# Editing a minibinder for the ribonuclease E inhibitor RraB

The target is the ribonuclease E inhibitor RraB from Weeksellaceae.

Target sequence: MSVHTKEDKNWNAYLDLYPNEIDFQSISNRSVLENLERNGDNLSIAREVFHWIYFKNEIERKKYSDKVRKENFEVVEETYDQNIELPFGLKIKRLDHVDYNHIDEYTLYLWQLAKNHNADYDGWETSVEKD

Starting binder, a minibinder: SRRRRRRDEEDGLAGFQPGENYEERKAEKRQLFAKMKQEHEALVEEYLRSQESGDGSMTEEEFLRKLEEQNASFYKEIIEFVKKFN

The two are predicted to dock like this:
């Protein structure tokens, strides 16, 4: 019997029983939060959260930027690096809470939006906030 | 002199950063996902072969337990990957 593709109906019934990219993003968020807490962070404090997204061209970067501005993100930086597969970079920021309930919602939004624009949501960074 | 710089704190908790490691980090992520996909598909294929042969060598209950164990292993691999680049 030949190997069946991912469109095989029996195959599809079992496909979502292992980690996907959404799970990966959630795990990545948890890792950052654990590091923040280990360093004494008070997760209830809102802070600037920075995100990086990479695009294949300026057109998709602009479309992405226009959409996230409507969600009150600010464009911090635009870059170009011809040595990487997706050479057009975008750094955005917004004042956000990073606790376990908030971080997933907006990072998954940014991740999904990147997928819709054939882009790569690389992740986020923030400062440690105490007291 | 100055207290702890905010830049150092951000670098310590940044998650993924752009730069020279981007292509390497993404290649390793692709390899991790390809490995997980391959192992997952192999287990599913083993179960389907068992059902076609009719010998009862793997019940659906045993198959789902093996999937759960494998899934737990995959989550551990993802956690280790994330910590490596955190």
């Amino acid at each position: 019997m030949s190997v069946h593709t991912k469109e095989d109906k029996n195959w599809n019934a079992y496909l979502d029983l292992y980690p996907n990219e959404i799970d990966f993003q959630s795990i990545s968020n948890r890792s950052v939060l654990e590091n923040l807490e280990r360093n004494g962070d008070n997760l209830s404090i809102a802070r600037e959260v920075f995100h990086w997204i990479y695009f294949k061209n300026e057109i998709e970067r602009k479309k992405y930027s226009d959409k996230v501005r409507k969600e009150n993100f600010e464009v911090v930086e635009e870059t170009y690096d011809q040595n990487i597969e997706l050479p057009f970079g975008l750094k955005i920021k917004r004042l956000d809470h990073v606790d376990y309930n908030h971080i997933d919602e907006y990072t998954l939004y940014l991740w999904q939006l990147a997928k819709n624009h054939n882009a790569d949501y690389d992740g986020w960074e923030t400062s440690v906030e105490k007291d | 002199s100055r207290r702890r710089r905010r830049r150092d704190e951000e670098d310590g908790l940044a998650g993924f950063q752009p730069g020279e490691n981007y292509e390497e980090r993404k290649a390793e992520k692709r390899q991790l996902f390809a490995k997980m996909k391959q192992e997952h598909e192999a287990l599913v294929e083993e179960y389907l072969r068992s059902q076609e042969s009719g010998d009862g060598s793997m019940t659906e209950e045993e198959f789902l337990r093996k999937l759960e164990e494998q899934n737990a292993s995959f989550y551990k691999e993802i956690i280790e990957f994330v910590k490596k680049f955190n």

Every structure and every binding outcome below comes from a computer model; nothing was measured in a lab.

## Met36Trp/Tyr47Ile/Phe81Val

Problem: In the starting binder, Met36 and Tyr47 sit on helix 2 and Phe81 on helix 3. Does Met36Trp/Tyr47Ile/Phe81Val help or hurt?

Solution: It hurts, the model predicts, by a clear margin. Met36 only grazes the target's Tyr18 and Pro19, and Trp36 does little more than graze Tyr18. Tyr47 rests on the target's Tyr14, while Ile47 touches Trp11 instead. Val81 stays on Phe24, as Phe81 did, but with a smaller side chain. The binder also shifts on the target, and Phe74 and Ile78 lose contacts with Tyr18 and Pro19. Lost aromatic surface at 47 and 81 may be part of the cause, but the three edits can't be separated. The starting design remains the best so far.

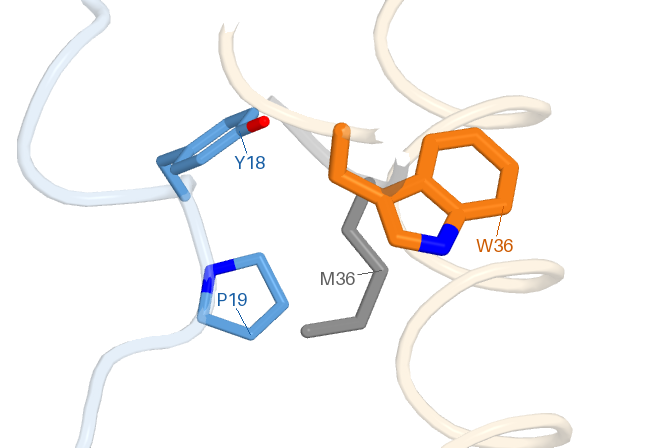
The Met36Trp edit near target residues Tyr18 and Pro19, with the old side chain in gray, the new one in orange and the target in blue. The close-ups each come from a single predicted structure, whose polar contacts are dashed; a bond that most other predictions lack is treated as absent in the text.

## Tyr75Phe

Problem: Tyr75, on helix 3, lies against the target's Pro19, Asp23 and Ile27 and hydrogen-bonds to Asp23. Phenylalanine keeps the ring and drops the hydroxyl. Does the Tyr75Phe variant lose affinity for the target?

Solution: No, predicted affinity is about the same. Phe75 keeps all three neighbors and loses only the hydrogen bond. Elsewhere, Lys29 gains a salt bridge with the target's Glu21, and Pro18 loses touch with Tyr54. The ring probably matters more here than the hydroxyl. The edit is not carried forward.

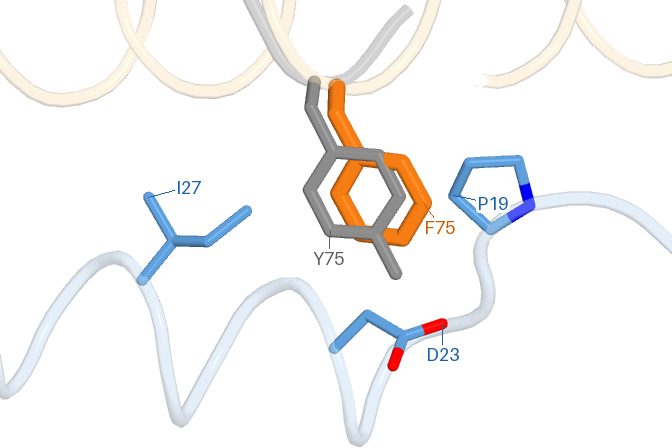
The Tyr75Phe edit beside target residues Pro19, Asp23 and Ile27.

## Leu48Arg

Problem: Leu48 is on helix 2 and has no lasting contact with the target. Is Leu48Arg harmful or helpful?

Solution: Helpful, apparently: the model predicts plainly better binding. Arg48 lies against the target's Trp11, and nearby Met36 now touches Tyr18. A likely reason is reach, since arginine is long enough to use a tryptophan that leucine was missing. This variant becomes the best design so far, and Arg48 is carried forward.

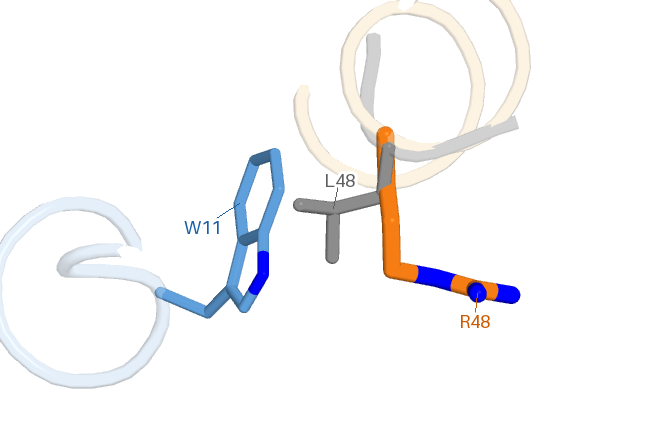
The Leu48Arg edit beside target residue Trp11.

## Gly12Met

Problem: Gly12 is in the loop before helix 2, where its backbone hydrogen-bonds with the backbone of the target's Val128. Does Gly12Met help or hurt?

Solution: Neither, by the model's prediction. Met12 gains contacts with the target's Glu125, Thr126 and Ser127. The backbone bond to Val128 passes to the binder's Asp11, and Leu13 now reaches Asn35 and Leu36. That looks like a richer interface, yet the predicted affinity hardly moves, and the contacts don't say why. Gly12 stays.

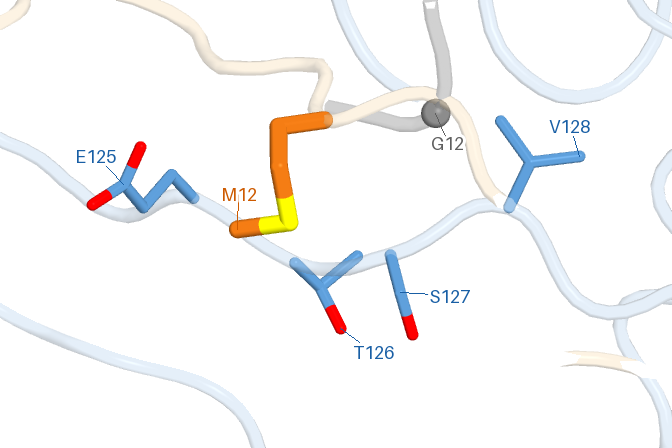
The Gly12Met edit near target residues Glu125, Thr126, Ser127 and Val128.

## Ile78Tyr

Problem: Ile78, on helix 3, nestles among the target's Pro19, Phe24 and Ile27. Tyrosine is larger and carries a polar hydroxyl. Does the Ile78Tyr variant lose affinity for the target?

Solution: Yes, and the predicted loss is large. Tyr78 holds on to Phe24 and Ile27 and gains a hydrogen bond to Ser28, but it gives up Pro19. Its neighbors suffer too: Lys29 loses Phe24 and Phe33 loses Asn20. Tyr75 regains its hydrogen bond to Asp23, without rescuing the variant. The bulkier side chain probably fits poorly in a spot that suits isoleucine. Ile78 stays.

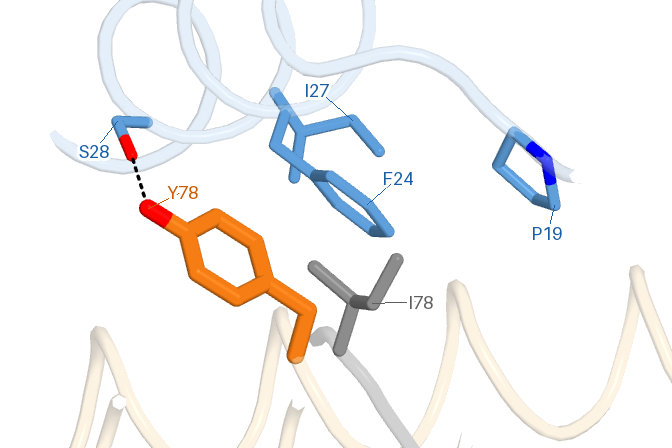
The Ile78Tyr edit among target residues Pro19, Phe24, Ile27 and Ser28.

## Arg48Asn/Leu67Asp/Tyr75Gln

Problem: This variant replaces the newly gained Arg48 on helix 2, along with Leu67 and Tyr75 on helix 3. Is Arg48Asn/Leu67Asp/Tyr75Gln harmful or helpful?

Solution: Harmful, apparently, with a large predicted loss. Asn48 is too short to do more than brush Trp11. Leu67 rested on the target's Leu17; Asp67 turns to Tyr14 instead and hydrogen-bonds to it. Tyr75 touched Pro19 and Ile27, and Gln75 keeps only Ile27. Met36 and Lys37 also lose Tyr18. Polar groups replacing greasy and aromatic ones probably contribute, though nothing here shows which edit costs most. None is kept.

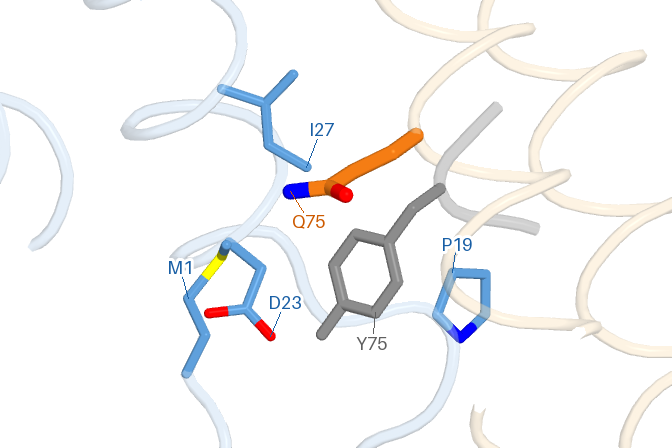
The Tyr75Gln edit near target residues Pro19, Asp23 and Ile27.

## His40Tyr

Problem: His40 is on helix 2. Its side chain hydrogen-bonds to the backbone of the target's Tyr14 and touches Leu15, Leu17 and Tyr18. Does His40Tyr help or hurt?

Solution: It hurts, the model predicts, by a clear margin. Tyr40 still touches Leu15 and Tyr18 but loses Leu17 and the hydrogen bond. Val44 lets go of Tyr14 and Leu15. New contacts appear, including a salt bridge from the binder's Arg7 to the target's Glu125, and they don't make up the difference. The larger ring likely disturbs a spot that histidine fills well. His40 stays.

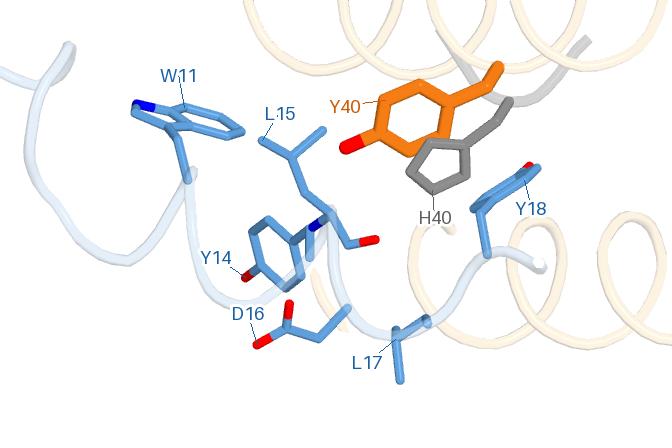
The His40Tyr edit near target residues Tyr14, Leu15, Leu17 and Tyr18.

## Arg48Lys

Problem: Arg48 leans on the target's Trp11. Lysine is also long and positively charged. Does the Arg48Lys variant lose affinity for the target?

Solution: No, affinity is predicted to hold steady. Lys48 stays against Trp11. The other change is at Lys26, whose salt bridge moves from the target's Glu85 to Asp120. The two side chains are probably interchangeable here because they share length and charge. The best design so far keeps arginine.

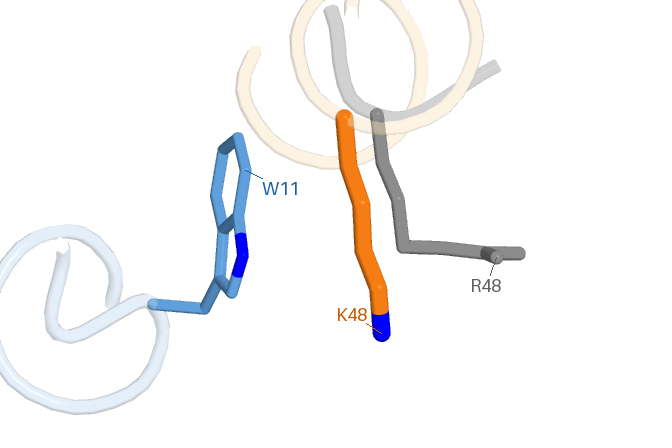
The Arg48Lys edit beside target residue Trp11.

## Gly15Arg/Glu23Arg/Met36Ala

Problem: Gly15 lies in the loop before helix 2, and Glu23 and Met36 are on that helix. Glu23 hydrogen-bonds to the backbone of the target's Glu85, although the two acidic side chains sit close together. Is Gly15Arg/Glu23Arg/Met36Ala harmful or helpful?

Solution: Harmful, apparently, and the predicted loss is large. Arg15 makes no firmer contact than glycine did. Arg23 leaves Ile84 and Glu85 and bonds to the backbone of Asn83 instead. Ala36 is too small to hold Tyr18. His40 also loses Leu17, and Ile78 loses Pro19. Removing the like charges at 23 does not rescue this combination, but the blame can't be assigned to one edit. All three are dropped.

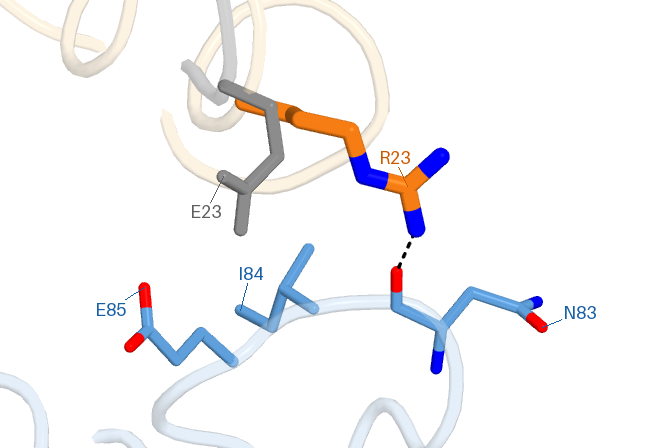
The Glu23Arg edit near target residues Asn83, Ile84 and Glu85.

## Leu13Arg/Ala14Val/Pro18Gly

Problem: All three residues belong to the loop before helix 2. Leu13 skims the target's Glu125, Thr126 and Ser127, Ala14 touches Leu36, and Pro18 lies on Trp52 and Tyr54. Does Leu13Arg/Ala14Val/Pro18Gly help or hurt?

Solution: It helps, the model predicts, and plainly. Arg13 settles on Phe50 and Thr126, despite sitting near the like charge of the target's Lys91. Val14 adds Asn35 to Leu36 and keeps the backbone hydrogen bond with Thr126. Gly18 gives up Pro18's firm contacts. Nearby, Phe16 gains Val32, and Val82 gains Ser31. The fuller contacts at 13 and 14 may outweigh the loss at 18, but the edits were only tried together. All three are carried forward in the new best design so far.

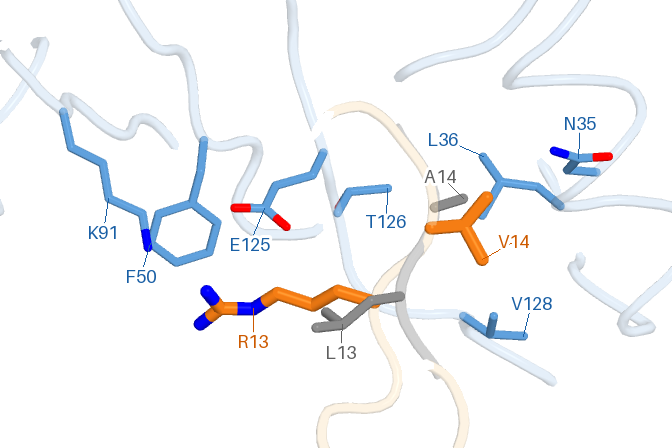
The Leu13Arg and Ala14Val edits near target residues Asn35, Leu36, Phe50, Lys91 and Thr126.

## Gln17Ala/Arg48Leu/Asn86Gln

Problem: Gln17 is in the loop before helix 2 and touches the target's Glu125. Asn86 ends the chain with hydrogen bonds to Ser31 and Asn35. Arg48Leu undoes an earlier edit. Does the Gln17Ala/Arg48Leu/Asn86Gln variant lose affinity for the target?

Solution: No, predicted affinity is about the same. Ala17 touches Trp52, Gly123 and Trp124 instead of Glu125. Leu48 now reaches Trp11 and His4, and Gln86 keeps the hydrogen bonds. Phe16, however, loses Val32 and Gly123. Leucine at 48 carries no visible penalty in this company, which tempers the case for arginine, though another edit could be masking a cost. The best design so far is unchanged.

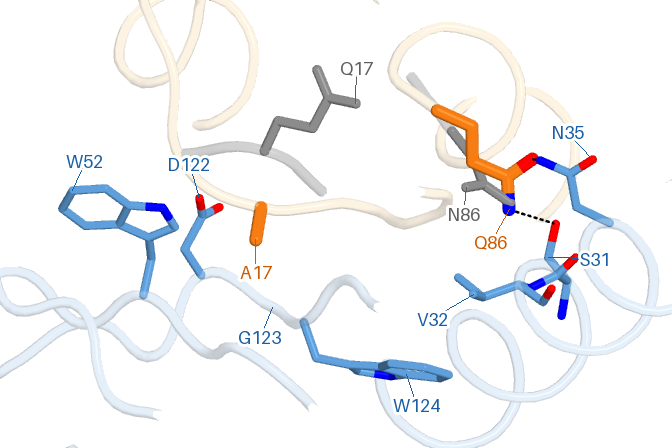
The Gln17Ala and Asn86Gln edits near target residues Ser31, Val32, Asn35, Trp52 and Trp124.

## Tyr22Phe/Leu67Phe/Phe74Leu

Problem: Tyr22, on helix 2, touches the target's Tyr54, Ile84, Asp120 and Asp122 and hydrogen-bonds to Asp120. On helix 3, Leu67 meets Leu17, and Phe74 meets Tyr18 and Pro19. Is Tyr22Phe/Leu67Phe/Phe74Leu harmful or helpful?

Solution: Harmful, apparently, with a large predicted loss. Phe22 loses the hydrogen bond and trades Ile84 for Leu86. Phe67 adds Tyr14, while Leu74 keeps only Pro19. His40 also loses its hydrogen bond to the backbone of Tyr14. Removing a hydroxyl next to two aspartates is a plausible part of the cost, but the edits came as a set. None is kept.

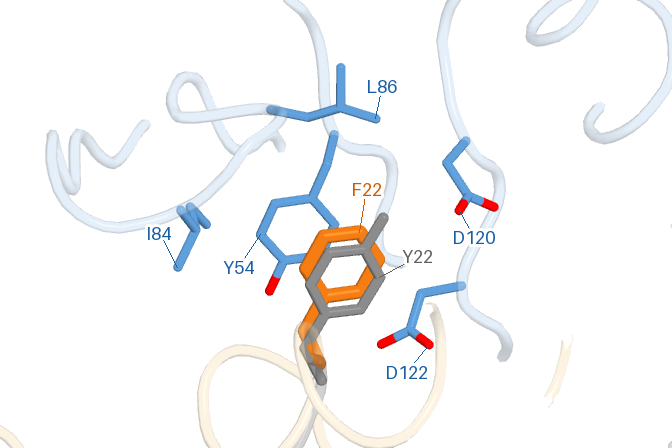
The Tyr22Phe edit near target residues Tyr54, Ile84, Leu86, Asp120 and Asp122.

## Phe16Asp/Phe33Val/Phe63Tyr

Problem: Phe16, in the loop, touches the target's Val32 and Gly123. Phe33, on helix 2, covers Asn20, Glu21 and Phe24. Phe63, on helix 3, meets Tyr14. Does Phe16Asp/Phe33Val/Phe63Tyr help or hurt?

Solution: It hurts, and the predicted loss is large. Asp16 gains hydrogen bonds to Gln25, Ser28 and the backbone of Trp124 but loses Gly123. Val33 keeps only Phe24, and Tyr63 stays on Tyr14. Arg13 drifts off Phe50. The new hydrogen bonds probably don't repay the aromatic surface lost at 16 and 33, though their shares are unknown. All three phenylalanines stay.

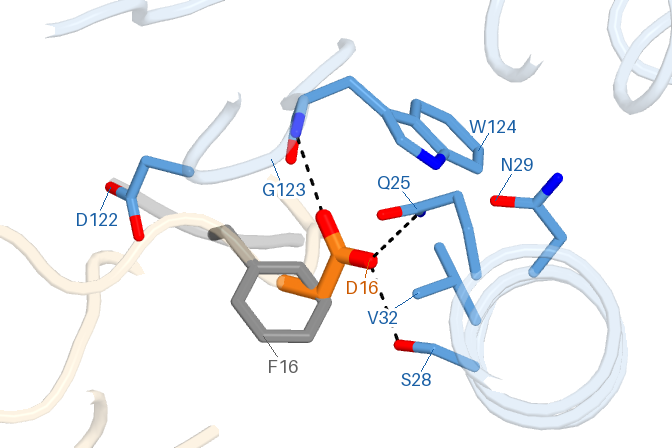
The Phe16Asp edit near target residues Gln25, Ser28, Val32, Gly123 and Trp124.

## Asn86Met

Problem: Asn86 hydrogen-bonds to the target's Ser31 and Asn35 and also touches Val32. Methionine can't make those side-chain bonds. Does the Asn86Met variant lose affinity for the target?

Solution: No, affinity is predicted to be preserved. Met86 gives up the hydrogen bonds but rests on Ser31, Val32 and Asn35. Phe16 loses Val32 and Val82 loses Phe24, with no visible penalty. Greasy contact may simply stand in for the polar bonds at this chain end. Asn86 stays.

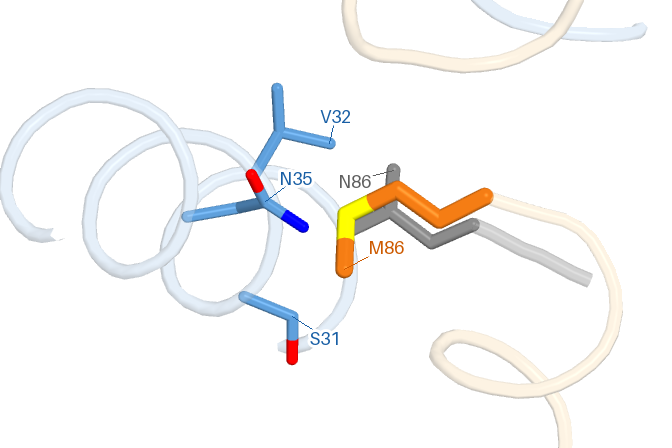
The Asn86Met edit beside target residues Ser31, Val32 and Asn35.

## Phe33Met

Problem: Here Phe33 changes alone, to a side chain that is greasy but not aromatic. Is Phe33Met harmful or helpful?

Solution: Harmful, apparently: binding is predicted to be clearly worse. Met33 touches the same Asn20, Glu21 and Phe24, so the list of neighbors doesn't explain the drop. Farther off, Met36 loses Tyr18 and Pro19, and Phe16 loses Val32. The flat aromatic ring probably suits the target's Phe24 better than a flexible chain. Phe33 stays.

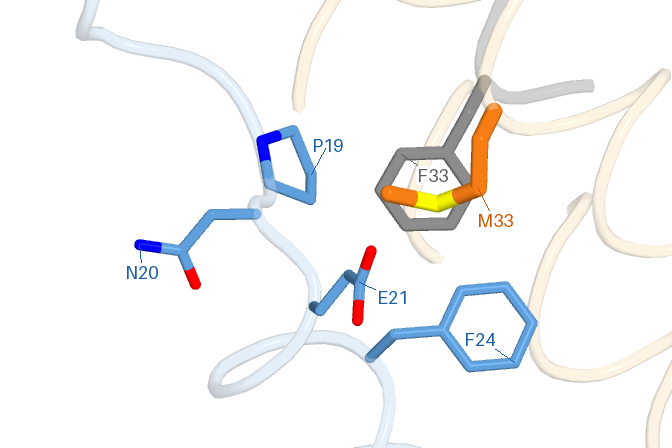
The Phe33Met edit near target residues Asn20, Glu21 and Phe24.

## Val14Leu/Asn71Arg/Val82Ile

Problem: Val14, in the loop, touches the target's Asn35 and Leu36. On helix 3, Asn71 hydrogen-bonds to the backbone of Leu17, and Val82 meets Phe24, Ser28 and Ser31. Does Val14Leu/Asn71Arg/Val82Ile help or hurt?

Solution: It hurts, the model predicts, by a clear margin. Leu14 adds Asn39 and Val128. Arg71 loses the hydrogen bond and merely skims Leu17. Ile82 swaps Ser31 for Ile27. Met36 and Leu67 lose their target contacts as well. The lost bond at 71 is one possible cause, but the edits aren't isolated. None is kept.

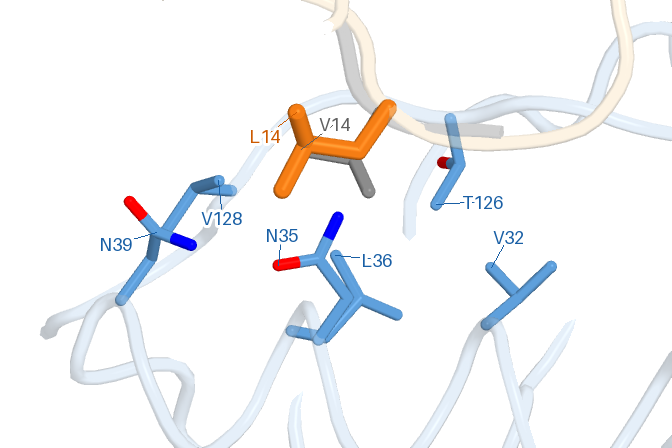
The Val14Leu edit near target residues Asn35, Leu36, Asn39 and Val128.

## Ser73Lys

Problem: Ser73 is on helix 3 with no lasting target contact. Does the Ser73Lys variant lose affinity for the target?

Solution: No, predicted affinity is about the same. Lys73 finds no partner either, and the only listed change is that Arg13 loses Thr126. A side chain that doesn't meet the target probably has little to say about binding. Ser73 stays.

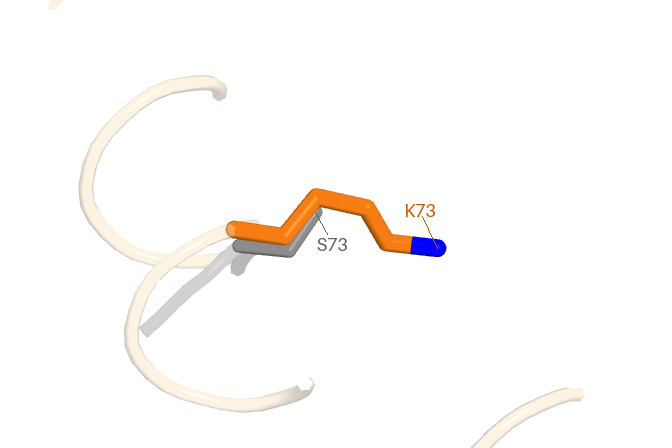
The Ser73Lys edit, with no target residue close enough to be drawn.

## The final design

The best design overall carries Leu48Arg and Leu13Arg/Ala14Val/Pro18Gly. It is predicted to bind far better than the starting binder, with a confidently modelled interface.

Final binder sequence: SRRRRRRDEEDGRVGFQGGENYEERKAEKRQLFAKMKQEHEALVEEYRRSQESGDGSMTEEEFLRKLEEQNASFYKEIIEFVKKFN

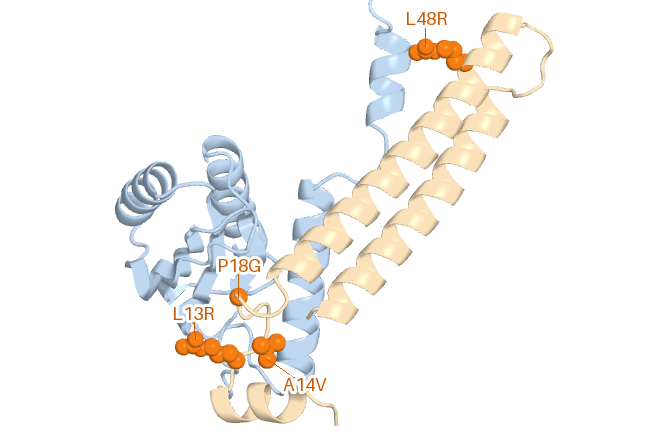
The whole final complex, with the target in pale blue, the binder in pale orange and the side chains that differ from the start as orange spheres.

## What this target wants from a binder

The predictions favor a greasy, well-fitted core against the target's Pro19, Phe24 and Ile27. Position 33 wants an aromatic ring, since methionine alone is predicted to cost affinity. Position 78 wants isoleucine rather than a bulkier tyrosine. Position 75 wants a ring, but its hydroxyl looks dispensable.

Around that core, histidine at 40 suits the patch formed by Tyr14, Leu15, Leu17 and Tyr18 better than tyrosine does. Tyr22 beside Asp120, Phe16 beside Val32 and Glu23 beside Glu85 look worth keeping, though each was changed only alongside other edits. Arg25, Lys26 and Arg30 form salt bridges with the target's acidic residues and were never tested.

Position 48 accepts a long, positively charged side chain over Trp11, though leucine also passed in one combination. In the loop, Arg13, Val14 and Gly18 are favored as a set. Positions 12, 73 and 86 tolerate change.

What to avoid is putting polar groups where greasy ones meet the target, swelling a side chain that already fits, or counting new hydrogen bonds as a sure gain. Several variants gained them and were still predicted to bind worse.